# Nanobody substitutions against a Larkinella DUF1508 protein

The target is a DUF1508 domain-containing protein from Larkinella.

Target sequence: MYFIIEEAKSPSHYQVRLMTEKHQPLMNSELLSSKDACHRCIRMVKRAAAHTDNFIRWDIDKHCFNLHYGDDSQMIGAIKYKSAADRDEAINTSRLAIIEAPVEDYTTSMRQAA

Starting nanobody, numbered sequentially: EVKLVESGGGLVQPGGSLRLSCAASGSIYPLARMGWYRQTPGKQRDLVADINLVGSTNYGDSVKGRFTISRDNTKNTVYLQMNSLKPEDTAVYYCYGKASPEVQYWGQGTQVTVSS

Here is the predicted structure of the unmutated complex.
């Protein structure tokens, strides 16, 4: 599991994605105004993941979860689970992996510097 | 498109109670923050109460202890229980919701009148 920082389609905006080992988005951030905001988002997400109450379940059509990481902020779940049990298992297995997840910067300036 | 739909306002005697409800439609997951502001003519909107996804609350000083905010994330709905109502509570009450720090929505407002 790993975080990526990338440029959003909206100009001068960024997004944080939390990726699975299969390179699929598990969770996505809101649009963020800077790379510094992305790094703050990641730090807050890692801190929030330590507490199960921050995982917010929703059940429209499929079973999903979000992660509340700031007073007005959450990561939006991108994986739709076929059952509540599968969704709850995903919460349990993801919690510690999020805390340890590394960060990869996919922005144009970082890719050009490589 | 997110829309906030308020209900529960009306006329009540001093010392009475009302319960406001506000449902967020057009969002498939719960909003990060929901709550109420109130406004009297010629004044700015004042915070009444709000609540985040995990139940952390803020109250305006004049309503603390008399009003209780709660939410049901499965219904994307916020509730305001208003007890021990006073004439000073007379105002238009606006539901608001935040999807993120920069994205917020407002309801149309519901009148609450506390009068003998």
């Amino acid at each position: 599991m790993y975080f990526i920082i990338e440029e959003a389609k909206s100009p001068s905006h960024y997004q944080v994605r939390l990726m699975t080992e299969k390179h699929q988005p598990l969770m996505n951030s809101e649009l963020l105004s800077s790379k510094d905001a992305c790094h703050r988002c990641i730090r807050m997400v890692k801190r929030a993941a330590a507490h199960t109450d921050n995982f917010i379940r929703w059940d429209i059509d499929k079973h999903c979860f979000n992660l509340h990481y700031g007073d007005d902020s959450q990561m939006i779940g991108a994986i739709k689970y076929k059952s509540a049990a599968d969704r709850d298992e995903a919460i349990n297995t993801s919690r510690l992996a999020i805390i340890e997840a590394p960060v990869e910067d996919y922005t144009t300036s970082m890719r050009q510097a490589a | 498109e997110v829309k906030l739909v308020e209900s529960g306002g009306g006329l009540v005697q001093p010392g009475g109670s009302l319960r406001l409800s506000c449902a967020a439609s057009g969002s498939i997951y719960p909003l990060a923050r929901m709550g109420w502001y109130r406004q009297t003519p010629g004044k700015q909107r004042d915070l009444v109460a709000d609540i985040n996804l995990v139940g952390s609350t803020n109250y305006g000083d004049s309503v603390k202890g008399r009003f209780t905010i709660s939410r049901d994330n499965t219904k994307n709905t916020v509730y305001l229980q208003m007890n021990s109502l006073k004439p000073e509570d007379t105002a238009v009450y606006y539901c608001y919701g935040k999807a993120s720090p920069e994205v917020q929505y407002w309801g149309q407002g519901t009148q609450v009148t506390v009068s003998s």

All structures and changes in binding here are computed predictions, not measurements.

## The three binding loops

Problem 1. What do I28L in the binder's CDR1 and S100N in its CDR3 do?

Solution. Predicted affinity increases, and this variant becomes the current lead. Leucine keeps isoleucine's hydrophobic contact with target W58, while asparagine, like serine, rests against target E30. The partners are unchanged, so the contacts do not explain the gain.

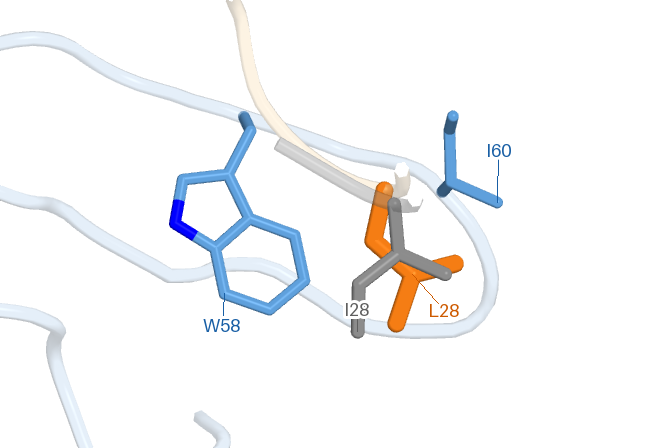
I28L beside W58 and I60, with the old side chain gray, the new one orange and target residues blue, as in all close-ups. Here and below, any dashes link polar atoms that lie close in one sampled model; the description keeps to bonds found in a majority of the models.

Problem 2. How does the current lead respond to R33P in CDR1, L53Y in CDR2 and K98P in CDR3?

Solution. Predicted affinity falls sharply, with no reliable pose. Binder R33 and K98 formed salt bridges with target D72, and L53 lay against target I56, H68 and Q74. Proline cannot supply those charges and may distort the backbone, while tyrosine may be too large.

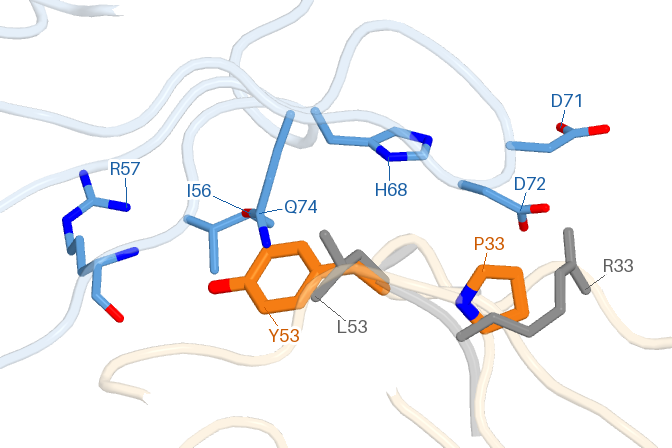
L53Y and R33P, laid onto the earlier pose, near target I56, H68, D71 and D72.

Problem 3. What follows from L28A, L53T and V54H?

Solution. They are predicted to weaken binding greatly. Alanine only grazes target W58 and I60, threonine retains only I56 of leucine's partners, and binder Y29 loses target Q74. Histidine keeps valine's contact with target H68 and adds a hydrogen bond to the target's D53 backbone, apparently too little to offset the lost packing.

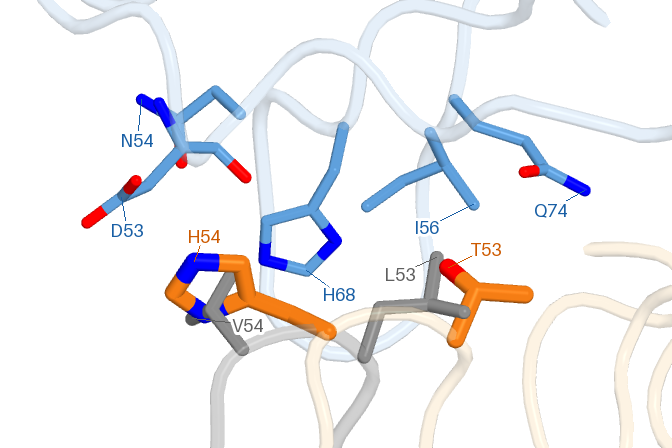
V54H and L53T near target D53, I56, H68 and Q74.

Problem 4. What happens with R33K in CDR1 plus P101H and E102N in CDR3?

Solution. The predicted effect is positive, and all three carry forward. K33 moves the salt bridge from target D72 to D71 and touches both. Proline merely rested on D72, whereas H101, with a backbone NH and a polar ring, hydrogen-bonds to D72 and E30. N102 bonds to target E30 and the target's L31 backbone, where glutamate had no steady partner.

Binder N52 also gains target H68 and D71, and A32 gains Q74. Replacing a negative charge with hydrogen-bond donors plausibly suits this acidic patch, though the credit cannot be divided.

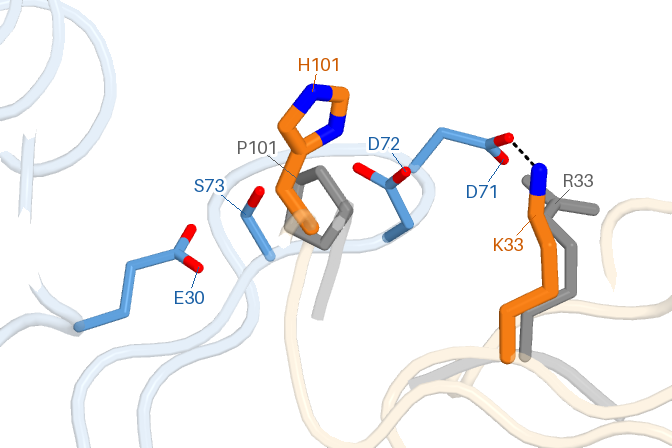
P101H and R33K near target E30, D71 and D72.

Problem 5. How does binding change with L31N in CDR1 and A99L in CDR3?

Solution. Predicted affinity decreases steeply, and the pose is uncertain. Binder L31 only brushed target Q74, to which the A99 backbone hydrogen-bonded. These contacts explain little, though either residue may help shape its loop.

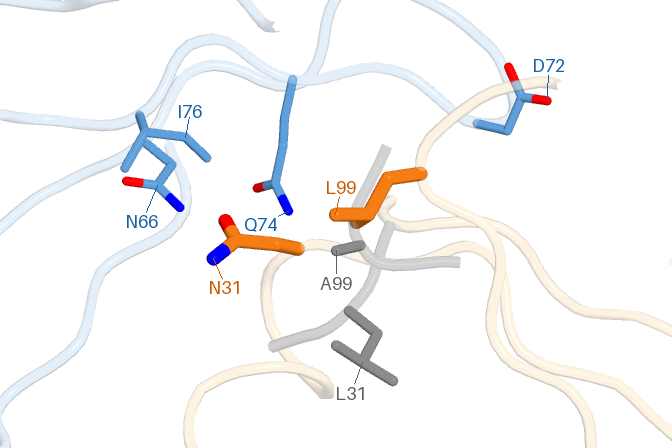
L31N and A99L, laid onto the earlier pose, near target D72, Q74 and I76.

## Around CDR2

Problem 6. What is the effect of N52Y with V54H?

Solution. It is predicted to be strongly negative, leaving no dependable pose. Binder N52 and V54 both touched target H68, and N52 hydrogen-bonded to target D71. Two larger rings may crowd this spot.

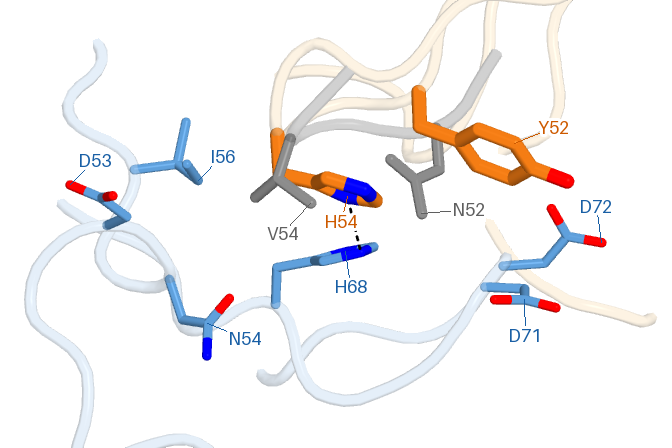
V54H and N52Y near target D53, H68 and D71.

Problem 7. How do N52L and, in CDR3, K98I fare?

Solution. Predicted affinity drops far below the current lead's, and the model cannot place the binder with confidence. Hydrophobic side chains can replace neither N52's hydrogen bond to target D71 nor K98's salt bridge to D72, probably leaving those acids poorly paired.

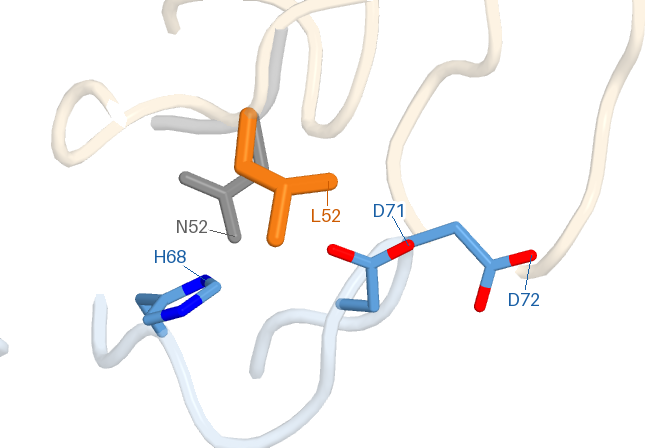
N52L, laid onto the earlier pose, near target H68, D71 and D72.

Problem 8. What about N52V with L53Y?

Solution. This pair is predicted to weaken binding severely, with the pose in doubt. Valine has no side-chain donor for target D71, and tyrosine may not fit leucine's place among I56, H68 and Q74. Every replacement of N52 has accompanied a large loss, though never on its own.

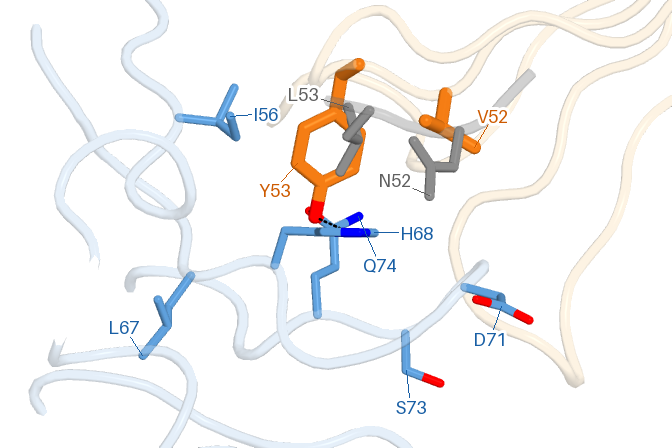
L53Y and N52V near target I56, H68, D71 and Q74.

## CDR3 and its neighbor CDR1

Problem 9. What do V103N and Q104R, at the end of CDR3, change?

Solution. Predicted affinity rises, making this the current lead. Neither position has a steady target contact before or after, but binder N102 now also packs against target E30. The effect may be indirect, through loop shape or added positive charge near an acidic surface.

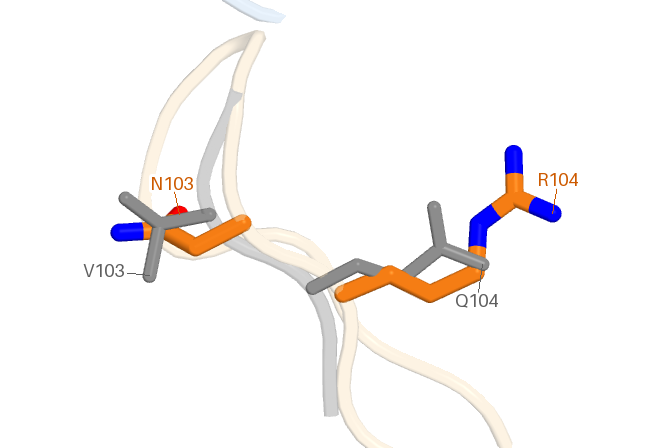
V103N and Q104R, with no target residue close enough to draw.

Problem 10. Where do A99L and N102R leave this round?

Solution. Predicted affinity decreases. L99 loses alanine's backbone hydrogen bond to target Q74. R102 reaches target H13 but gives up asparagine's bonds to target E30 and L31, and binder Y29, A32 and K33 lose contacts too. Positive charge evidently does not guarantee pairing with a nearby acid.

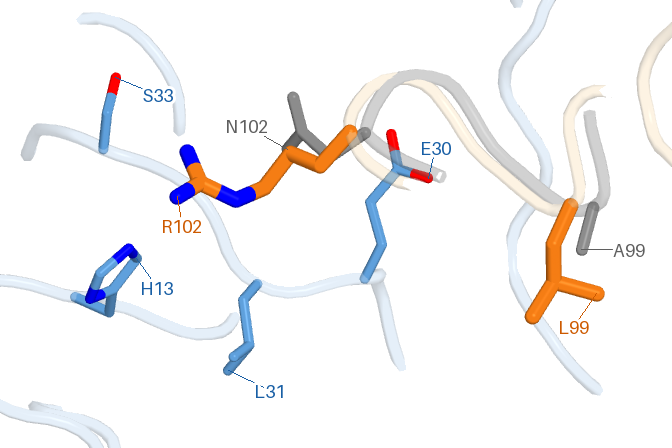
N102R and A99L near target H13, E30 and L31.

Problem 11. How does CDR1 take Y29M, P30V and A32E?

Solution. The predicted effect is heavily negative, and no trustworthy pose emerges. Binder Y29 spanned target W58, N66, Q74 and I76, while P30 touched I56 and bonded to Q74 through its backbone. The changes remove a broad ring and a rigid residue. Glutamate may also be repelled by target D72, which A32 touched.

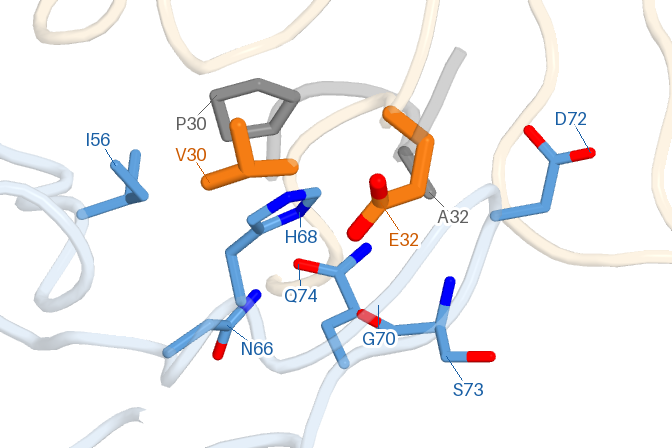
A32E and P30V near target I56, D72 and Q74.

Problem 12. What results from A32L and N102F?

Solution. Predicted affinity falls a long way, with no settled pose. Binder A32 sat against target D72 and Q74, where a larger residue may not fit. Phenylalanine lacks the amide that N102 offered to target E30 and L31.

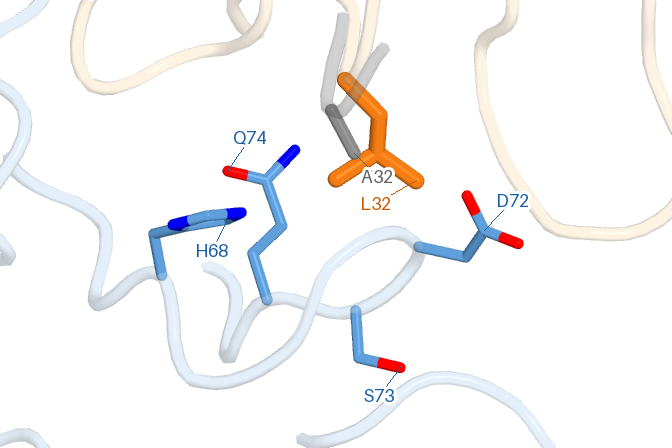
A32L near target H68, D72 and Q74.

Problem 13. What do L28V, Y29R and N100T do together?

Solution. They are predicted to weaken binding markedly, and the binder's placement is unclear. Valine has less reach than L28 had toward target W58 and I60, and arginine puts charge where Y29 met W58 and I76. Threonine may miss the hydrogen bond N100 makes to the target's Q74 backbone in the current lead.

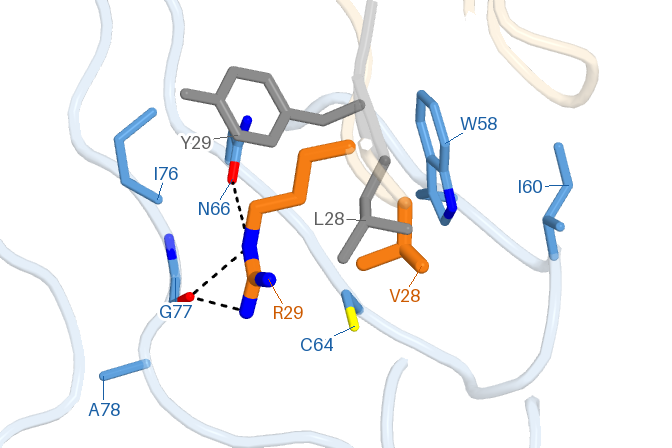
Y29R and L28V near target W58, I60, N66 and I76.

## Across the binding face

Problem 14. What is the outcome of K33R, V54I and H101K?

Solution. The predicted effect is negative. R33 pairs with target D72 instead of D71, while I54 keeps valine's contact with H68. Of histidine's contacts, K101 retains only the backbone bond to D72, and binder N102 loses part of its hold on target E30. A thinner polar network is the likely cause.

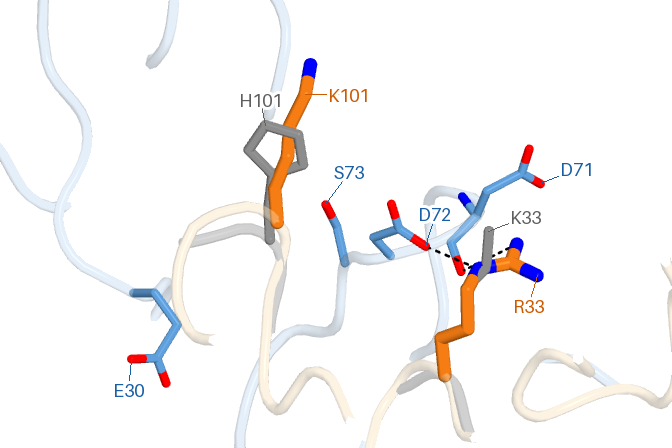
H101K and K33R near target E30, D71 and D72.

Problem 15. How do Y29D and A99Q compare with the current lead?

Solution. Predicted affinity decreases greatly. Q99 preserves the backbone bond to target Q74, but D29 keeps only I76 of tyrosine's partners. Binder L28 leaves target W58 and I60, although the binder's framework residue N76 now touches W58. A short, charged side chain probably cannot hold CDR1 on this largely hydrophobic patch.

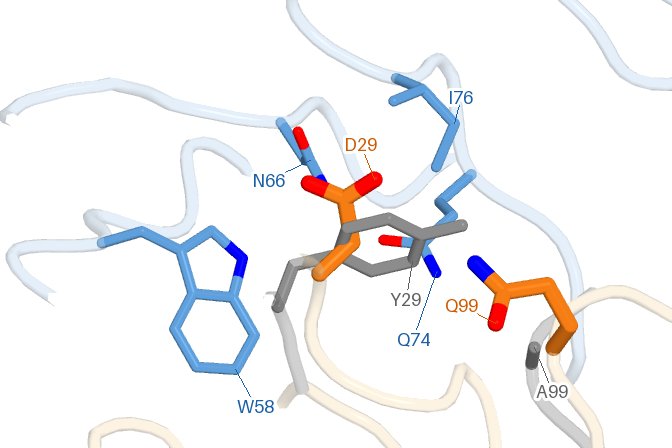
Y29D and A99Q near target W58, N66, Q74 and I76.

Problem 16. What comes of P30M, V54H and H101L, one in each loop?

Solution. A large fall in affinity is predicted, without a convincing pose. Methionine may loosen the loop where P30 met target I56 and Q74, histidine adds bulk beside H68, and leucine lacks H101's polar ring for D72. V54H recurs in steep losses but is never isolated.

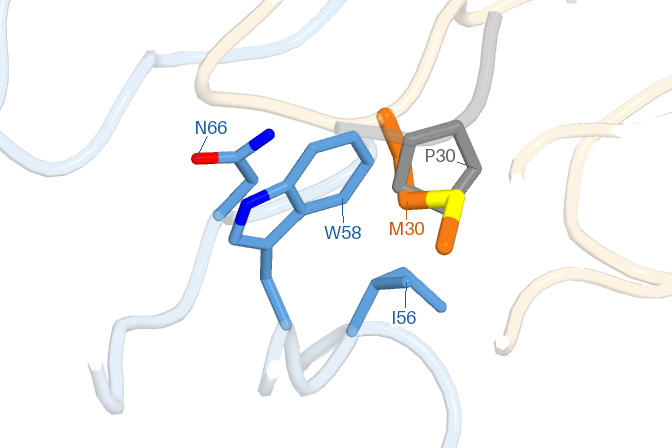
P30M near target I56, W58 and N66.

Problem 17. What do S27T in CDR1 and H101N in CDR3 bring?

Solution. Predicted affinity falls substantially. Threonine, like serine, only skims target I60. N101 keeps the backbone bonds to target E30 and D72 but loses histidine's packing and additional hydrogen bond on D72. Binder Y29 and A32 also lose target Q74. The histidine ring may matter, though S27T could contribute.

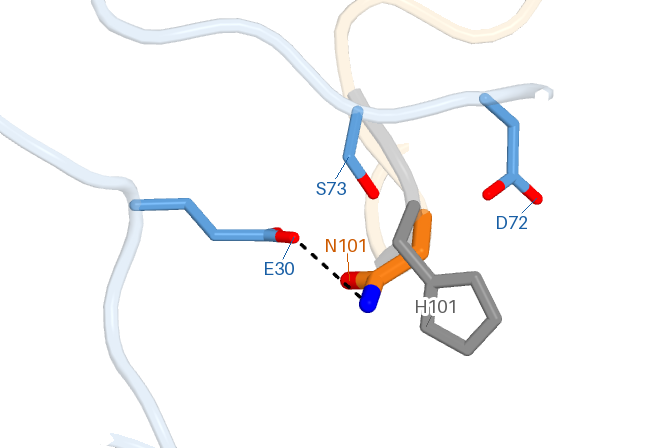
H101N near target E30, D72 and S73.

## The complex as a whole

The best design comes from round 9 and carries I28L, R33K, S100N, P101H, E102N, V103N and Q104R. Its predicted affinity is far higher than the starting nanobody's, and its interface is modelled with confidence.

Final sequence: EVKLVESGGGLVQPGGSLRLSCAASGSLYPLAKMGWYRQTPGKQRDLVADINLVGSTNYGDSVKGRFTISRDNTKNTVYLQMNSLKPEDTAVYYCYGKANHNNRYWGQGTQVTVSS

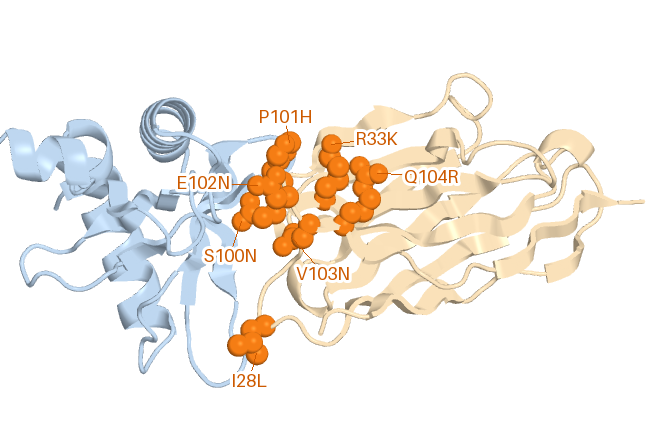
The final complex, with the target pale blue, the binder pale orange and side chains that differ from the start as orange spheres.

The predictions favor a binder that covers two kinds of surface, although every substitution was tested alongside others. For the target's largely hydrophobic patch of I56, W58, I60 and I76, with neighboring H68, they favor leucine at binder positions 28 and 53, tyrosine at 29, proline at 30 and compact valine at 54.

For the acidic target residues, they favor K33 and N52 facing D71, K98 and H101 facing D72, and N102 facing E30. Small A32 and A99, together with N100, suit the area around target Q74. N103 and R104 are favored as a pair despite making no steady contact.

The predictions argue against shrinking binder residues 28 and 53, putting charge at 29, crowding 32 or 52 to 54, and replacing the partners of the target's acids with proline or hydrophobic side chains.